Mutating a minibinder against tellurite resistance protein TerB

The binder covered a surface of helices and neighbouring loops on tellurite resistance protein TerB from Bacteroidota, where hydrophobic side chains lie among polar and charged ones. All structures were modelled, and every effect on binding is an estimate that no experiment has checked.

Target sequence: MTSFFEHQRSSFKRNYLRNLIVLASADGSLEAEEKALITRIGLRRGLKAWQIDELLQDTTKHDLFLPESVANRMNMLFDLMELVYANRQVNENEIIYIKGILVAFQLPLSVMDDLTKLFENGTPTSIQWRDFVDEICTSTVQSK

Starting binder sequence: PSEESEESEEERAERARRSAAFKLSVAVAVIEVAARQASKKSPEELAELLREILEIIRAILSQ

Predicted starting complex, target first:
């Protein structure tokens, strides 16, 4: 196993989770529920517990990380929305960031309305999310 | 324990700077998309995109 490839995968996963952490902590400290969810997301995305703990304590500068693949961008969008709706009260700063991310993904801002409907009553099922992603990818690609 | 740890206050200040830098990086990414898409949109579509982008950037910078 080459350390170069292992380092690249670790950098991707760390930057991915940093996006979530910085967005969720925009108004201050993270609540326990948010930290727990970020931990579950980090494990789901292949980080080890000690790496997640290190990232949760890290306060260094982090620029918006944009995954290259569509699949990873949609995974990030799901994780961001799950995290935003983990609180009882949706934070305006978080919504603004998600809108910015939608634009960065070259998605219409009306997708925000669809996302809100999908998540407002709880985290969508894997089937609901897959169907949403298929709809968005079909709509966005003009000449499939 | 003495007063609140300087480390804790330093960490909060660093998080605030991180948040500000992140806001700027989102604004830059949004502008880069507009630039890449300018030639591919009708004037009316581009105007709509720019209005939406301006709203996002204004809101980000006002925080």

The binder had 63 residues and two helices. Its first helix laid F22, V26, V30 and V33 across target residues including L64, Y97, G100 and V103, while the second reached target I96, K99, V103 and L109. Each round mutated the working design, the best so far, and was compared with it.

Round 1 changed R to N at position 18 and A to R at position 59, and was predicted to be strongly deleterious. Binder R18 had rested against target V22, T59, T60 and K61 and hydrogen bonded to the D58 backbone, while A59 had touched target I96. The variant could not be placed reliably, and neither mutation could be blamed alone.

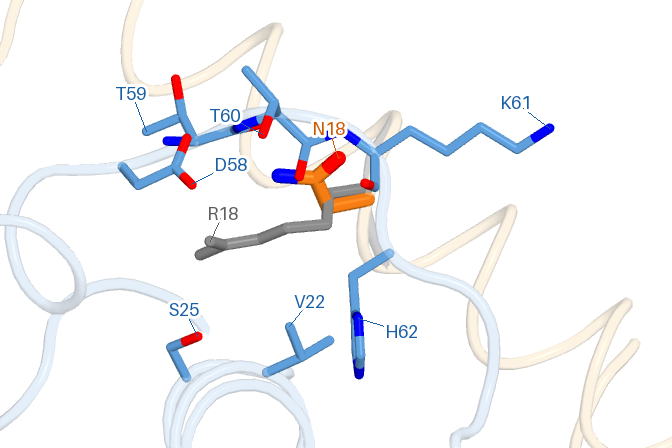
R to N at position 18, overlaid on the earlier pose near target D58, T59 and K61, with the old side chain gray, the new one orange and target residues blue. Throughout, dashed lines are the polar contacts of just the one model drawn; a bond that most other predictions lack is treated as absent in the text.

Round 2 changed A to M at position 59, and the modelled interface improved. This second-helix position moved from target I96 to K99, whose long hydrocarbon stem may suit a flexible methionine. The pose also shifted: binder S19 gained a hydrogen bond to target N93, F22 reached target A26 and N93, and E14 and R15 left target T59. The gain may therefore have been partly indirect. This became the working design.

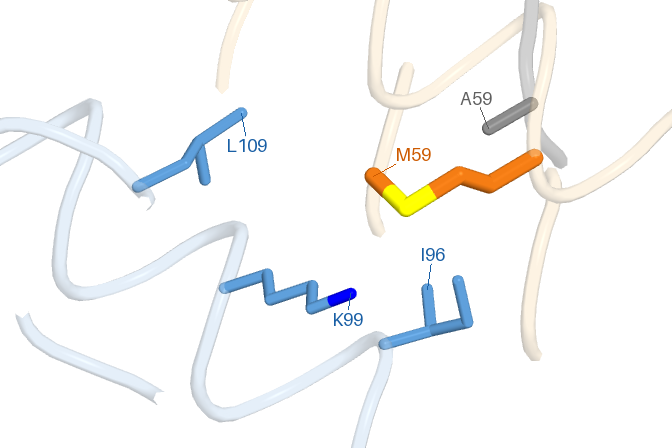
A to M at position 59 near target I96, K99 and L109, with the old binder overlaid on the new pose.

Round 3, F to Q at position 22 with E to D at position 52, was predicted to be deleterious. Glutamine kept target V22 and Y97 but lost A26 and N93, while aspartate kept target V103 and added L109. The salt bridge from binder K23 to target E92 also disappeared. Losing the aromatic ring was a plausible cause, though not an isolated one.

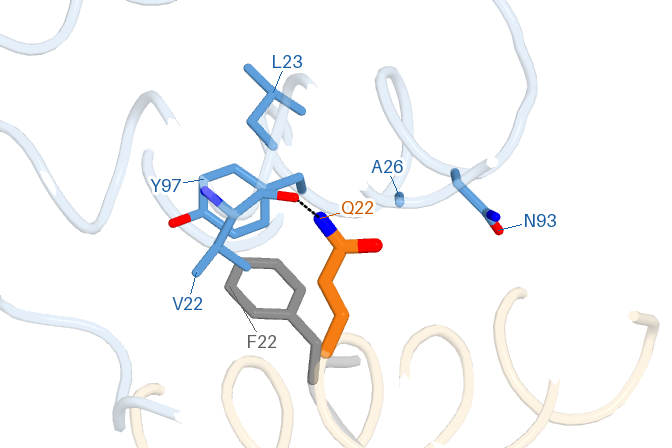
F to Q at position 22 near target V22, A26, N93 and Y97, with the old binder overlaid on the new pose.

With E to P at position 32 in round 4, the modelled interface deteriorated sharply. Binder E32 had sat near the like charge of target D63, yet its replacement left no dependable pose. Proline lacks the backbone hydrogen that helices use for bonding, so it probably disturbed the first helix.

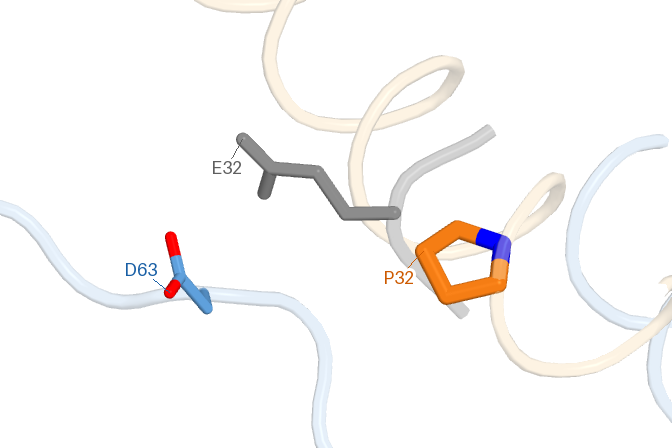
E to P at position 32 beside target D63.

Round 5 changed F to R at position 22, a mutation predicted to be highly deleterious. Phenylalanine had nestled among target V22, A26, N93 and Y97, and with arginine the binder's placement became uncertain. Like the glutamine variant, this suggested that the largely nonpolar site prefers a hydrophobic ring to a polar tip.

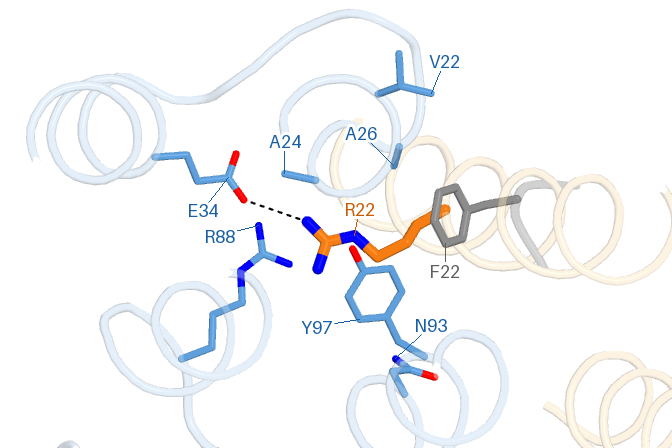
F to R at position 22 among target V22, A26, N93 and Y97.

Round 6 combined V to W at position 33 with I to F at position 53, and the modelled interface deteriorated greatly. Binder V33 had contacted target L64, while I53 had only grazed target V103. No reliable complex emerged. Either large aromatic group might have crowded the interface or the binder's own helices.

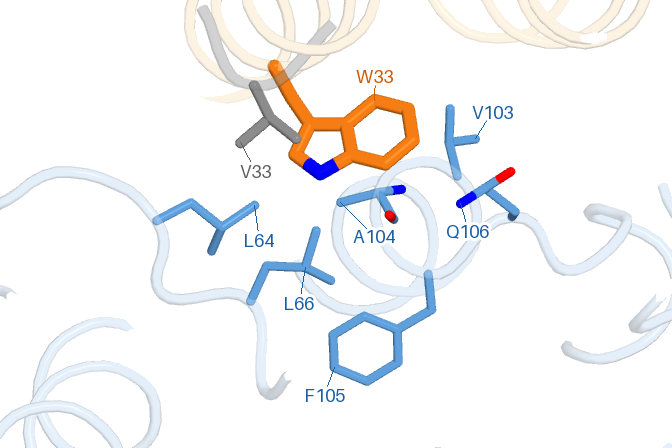
V to W at position 33, overlaid on the earlier pose near target L64, L66 and A104.

In round 7, I to Y at position 56 and Q to V at position 63 were together predicted to be deleterious. Tyrosine kept isoleucine's contact with target V103, added K99 and G100, and hydrogen bonded to the I96 backbone. The binder's terminal residue still touched target E92. However, binder V26, L49 and E55 lost target I96, V103 and L109 respectively, which may have outweighed the local gains.

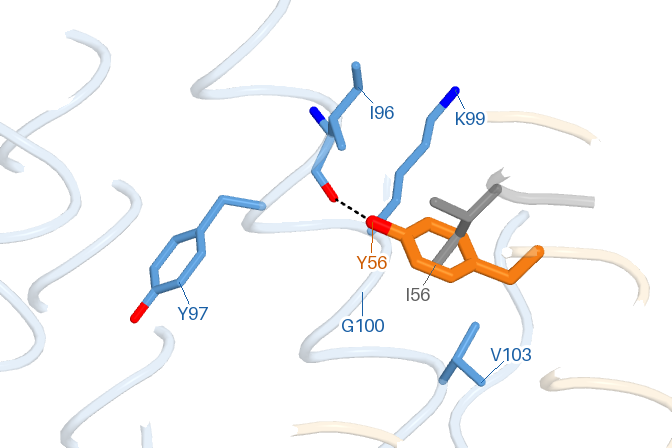
I to Y at position 56 near target I96, K99, G100 and V103.

Round 8, V to A at position 33, was predicted to be about neutral. Valine had touched target L64, whereas alanine touched A104 in a shifted pose. Binder E14 and R18 regained hydrogen bonds to target T59 and D58, while S19 and F22 let go of target N93. These exchanges apparently balanced, and the working design kept valine.

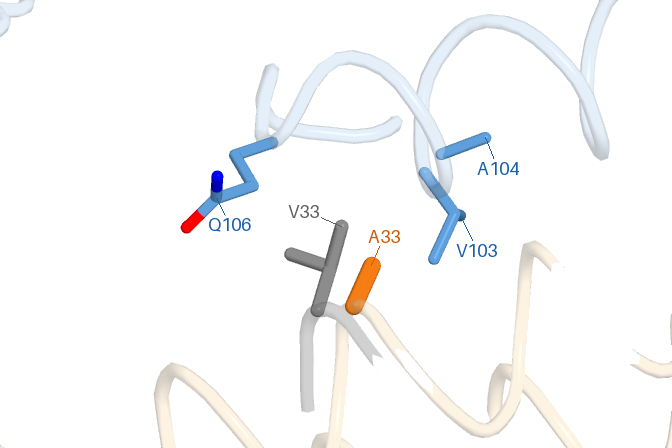
V to A at position 33 near target V103, A104 and Q106, with the old binder overlaid on the new pose.

Round 9 paired A to P at position 29 with V to I at position 33, and the modelled interface deteriorated. Both positions retained target L64, and isoleucine added L66 and A104, but binder L49 and E52 lost target V103. Proline within the first helix was the likelier culprit, although the two effects were not separated.

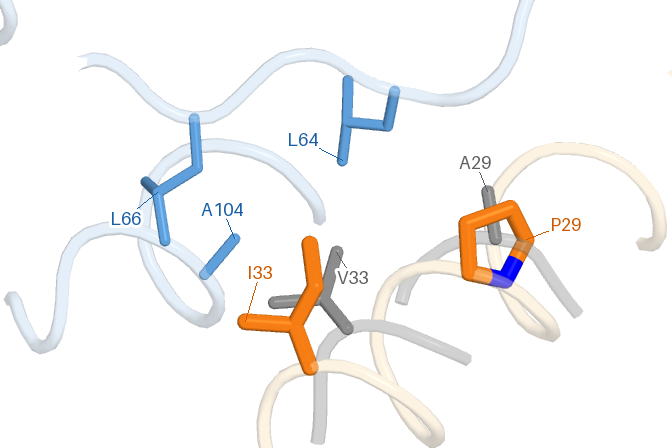
A to P at position 29 and V to I at position 33 near target L64, L66 and A104.

For round 10, A to M at position 29 with E to Y at position 32, the prediction was strongly deleterious. Methionine stayed on target L64. Tyrosine removed the like-charge pairing with target D63 but found no stable partner, and binder L49 lost target V103. These modest changes did not explain so large a decline.

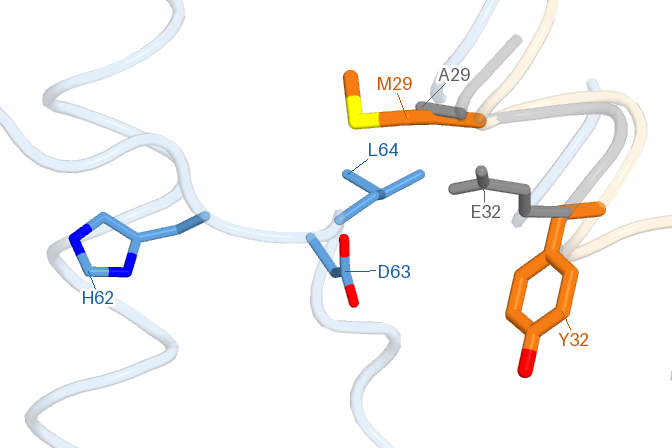
A to M at position 29 and E to Y at position 32 near target H62, D63 and L64.

Round 11 changed I to K at position 56, and the modelled interface deteriorated severely. Isoleucine had leaned on target V103, and the variant had no trustworthy placement. Putting a charge on this hydrophobic patch, near target K99, was probably costly.

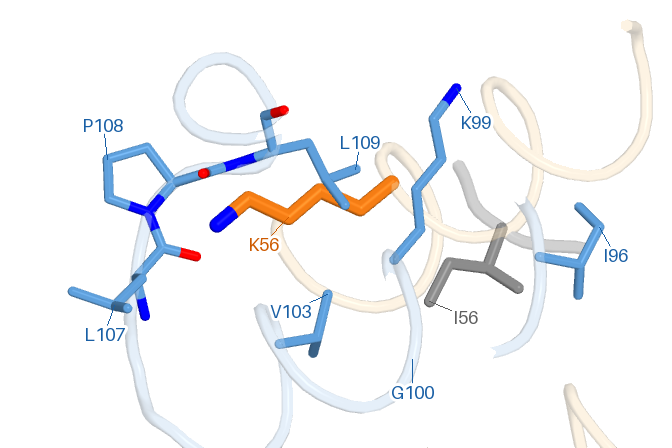
I to K at position 56, overlaid on the earlier pose near target K99, V103 and L109.

Round 12 introduced E to R at position 45 and E to K at position 52, predicted to be highly deleterious together. Binder E45 had made no consistent target contact, while E52 had touched target V103. The variant's pose was unresolved. Reversing two charges may have upset the second helix or its approach to the target.

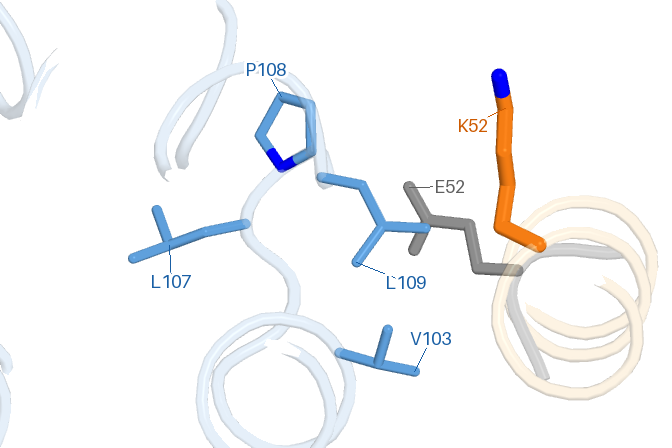
E to K at position 52, overlaid on the earlier pose near target V103 and L109.

Round 13 introduced P to S at position 1 and E to N at position 52, and was predicted to be beneficial. Position 1 had no lasting target contact before or after. Asparagine kept target V103 and added L109, suggesting that a shorter, uncharged side chain suits this hydrophobic edge. Aspartate had made the same contacts in round 3, however, and a contribution from serine could not be excluded. Both mutations joined M59 in the working design.

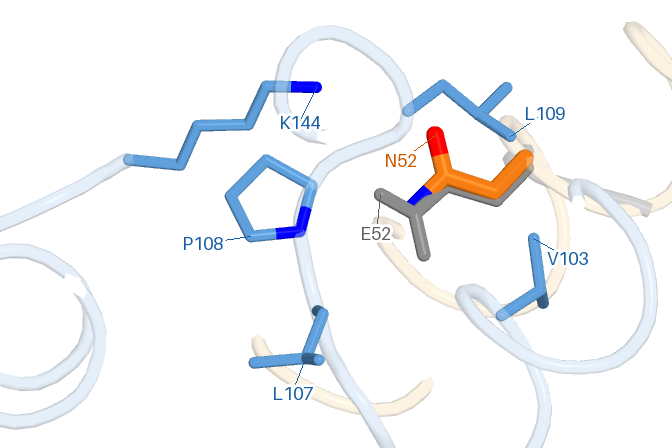
E to N at position 52 near target V103, L107, P108 and L109.

After Q to N at position 37 in round 14, the modelled interface deteriorated markedly. On the first helix, glutamine had brushed target L66, R73 and A104, and the shorter asparagine held none of them. Reach may have mattered, but such faint contacts hardly accounted for the size of the loss.

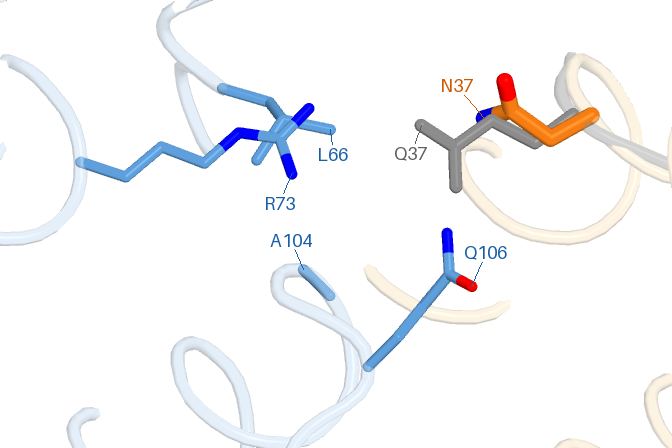
Q to N at position 37 near target L66, R73, A104 and Q106.

Round 15, S to I at position 19, was predicted to be strongly deleterious. Serine's hydrogen bond to target N93 gave way to isoleucine lying against target D27. Binder R18 gained a hydrogen bond to the target G28 backbone, but K23 lost target I96 and its salt bridge with E92. The small hydroxyl side chain probably helped seat the first helix.

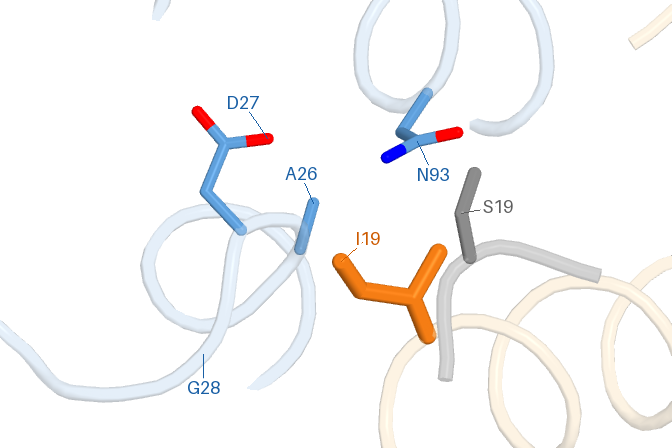
S to I at position 19 near target A26, D27, G28 and N93.

Round 16 changed I to L at position 60, and the modelled interface deteriorated steeply. Both side chains met target I96 from near the end of the second helix, and the only loss was between binder Q63 and target E92. Side-chain branching may have mattered, but the contacts left the result largely unexplained.

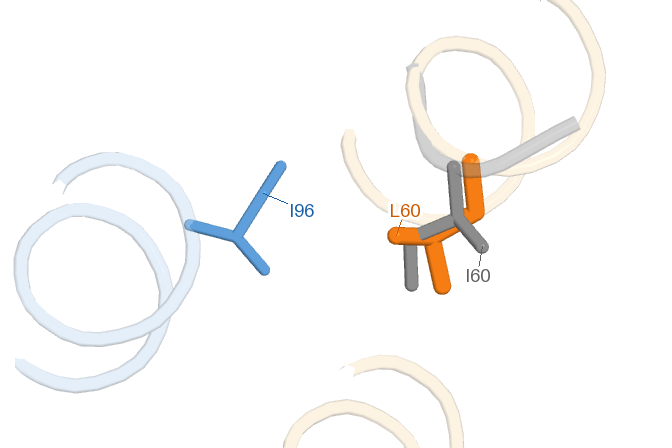
I to L at position 60 beside target I96.

The best design overall came from round 13 and carried P to S at position 1, E to N at position 52 and A to M at position 59. Its interface was modelled with confidence and predicted to be far better than the starting one.

Final binder sequence: SSEESEESEEERAERARRSAAFKLSVAVAVIEVAARQASKKSPEELAELLRNILEIIRMILSQ

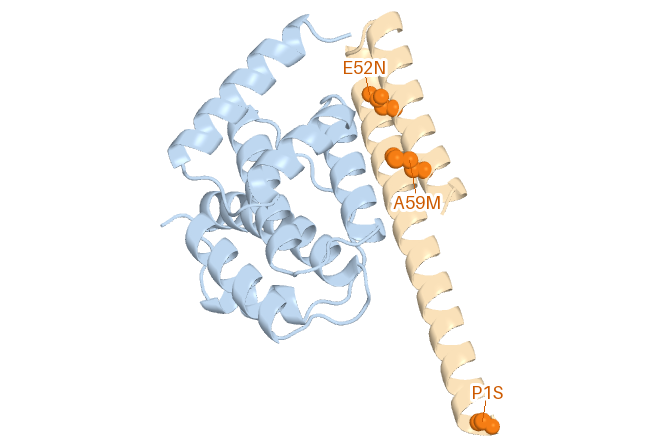
The final complex, with the target pale blue, the binder pale orange and side chains that differ from the start as orange spheres.

The predictions favored a hydrophobic centre with polar contacts at its edges. On the first helix, that meant aromatic F22 against target V22, A26 and Y97, and compact nonpolar residues at positions 26, 29, 30 and 33 over target I96, L64, G100, V103 and A104. Beside them, small polar S19 hydrogen bonded to target N93 and positive K23 paired with target E92, while glutamine was preferred to asparagine at position 37. On the second helix, the favored design placed I56 on target V103, M59 on target I96 and K99, I60 on target I96, and uncharged N52 beside target V103 and L109.

The predictions disfavored proline within the first helix, positive charge at positions 22 and 56, a bulky hydrophobic residue at position 19, and even leucine at position 60. Paired mutations argued more tentatively against large aromatics at positions 33, 53 and 56, larger replacements at 29 and 32, and charge reversals at 45 and 52. Extra contacts at one position often brought no predicted benefit when others were lost elsewhere.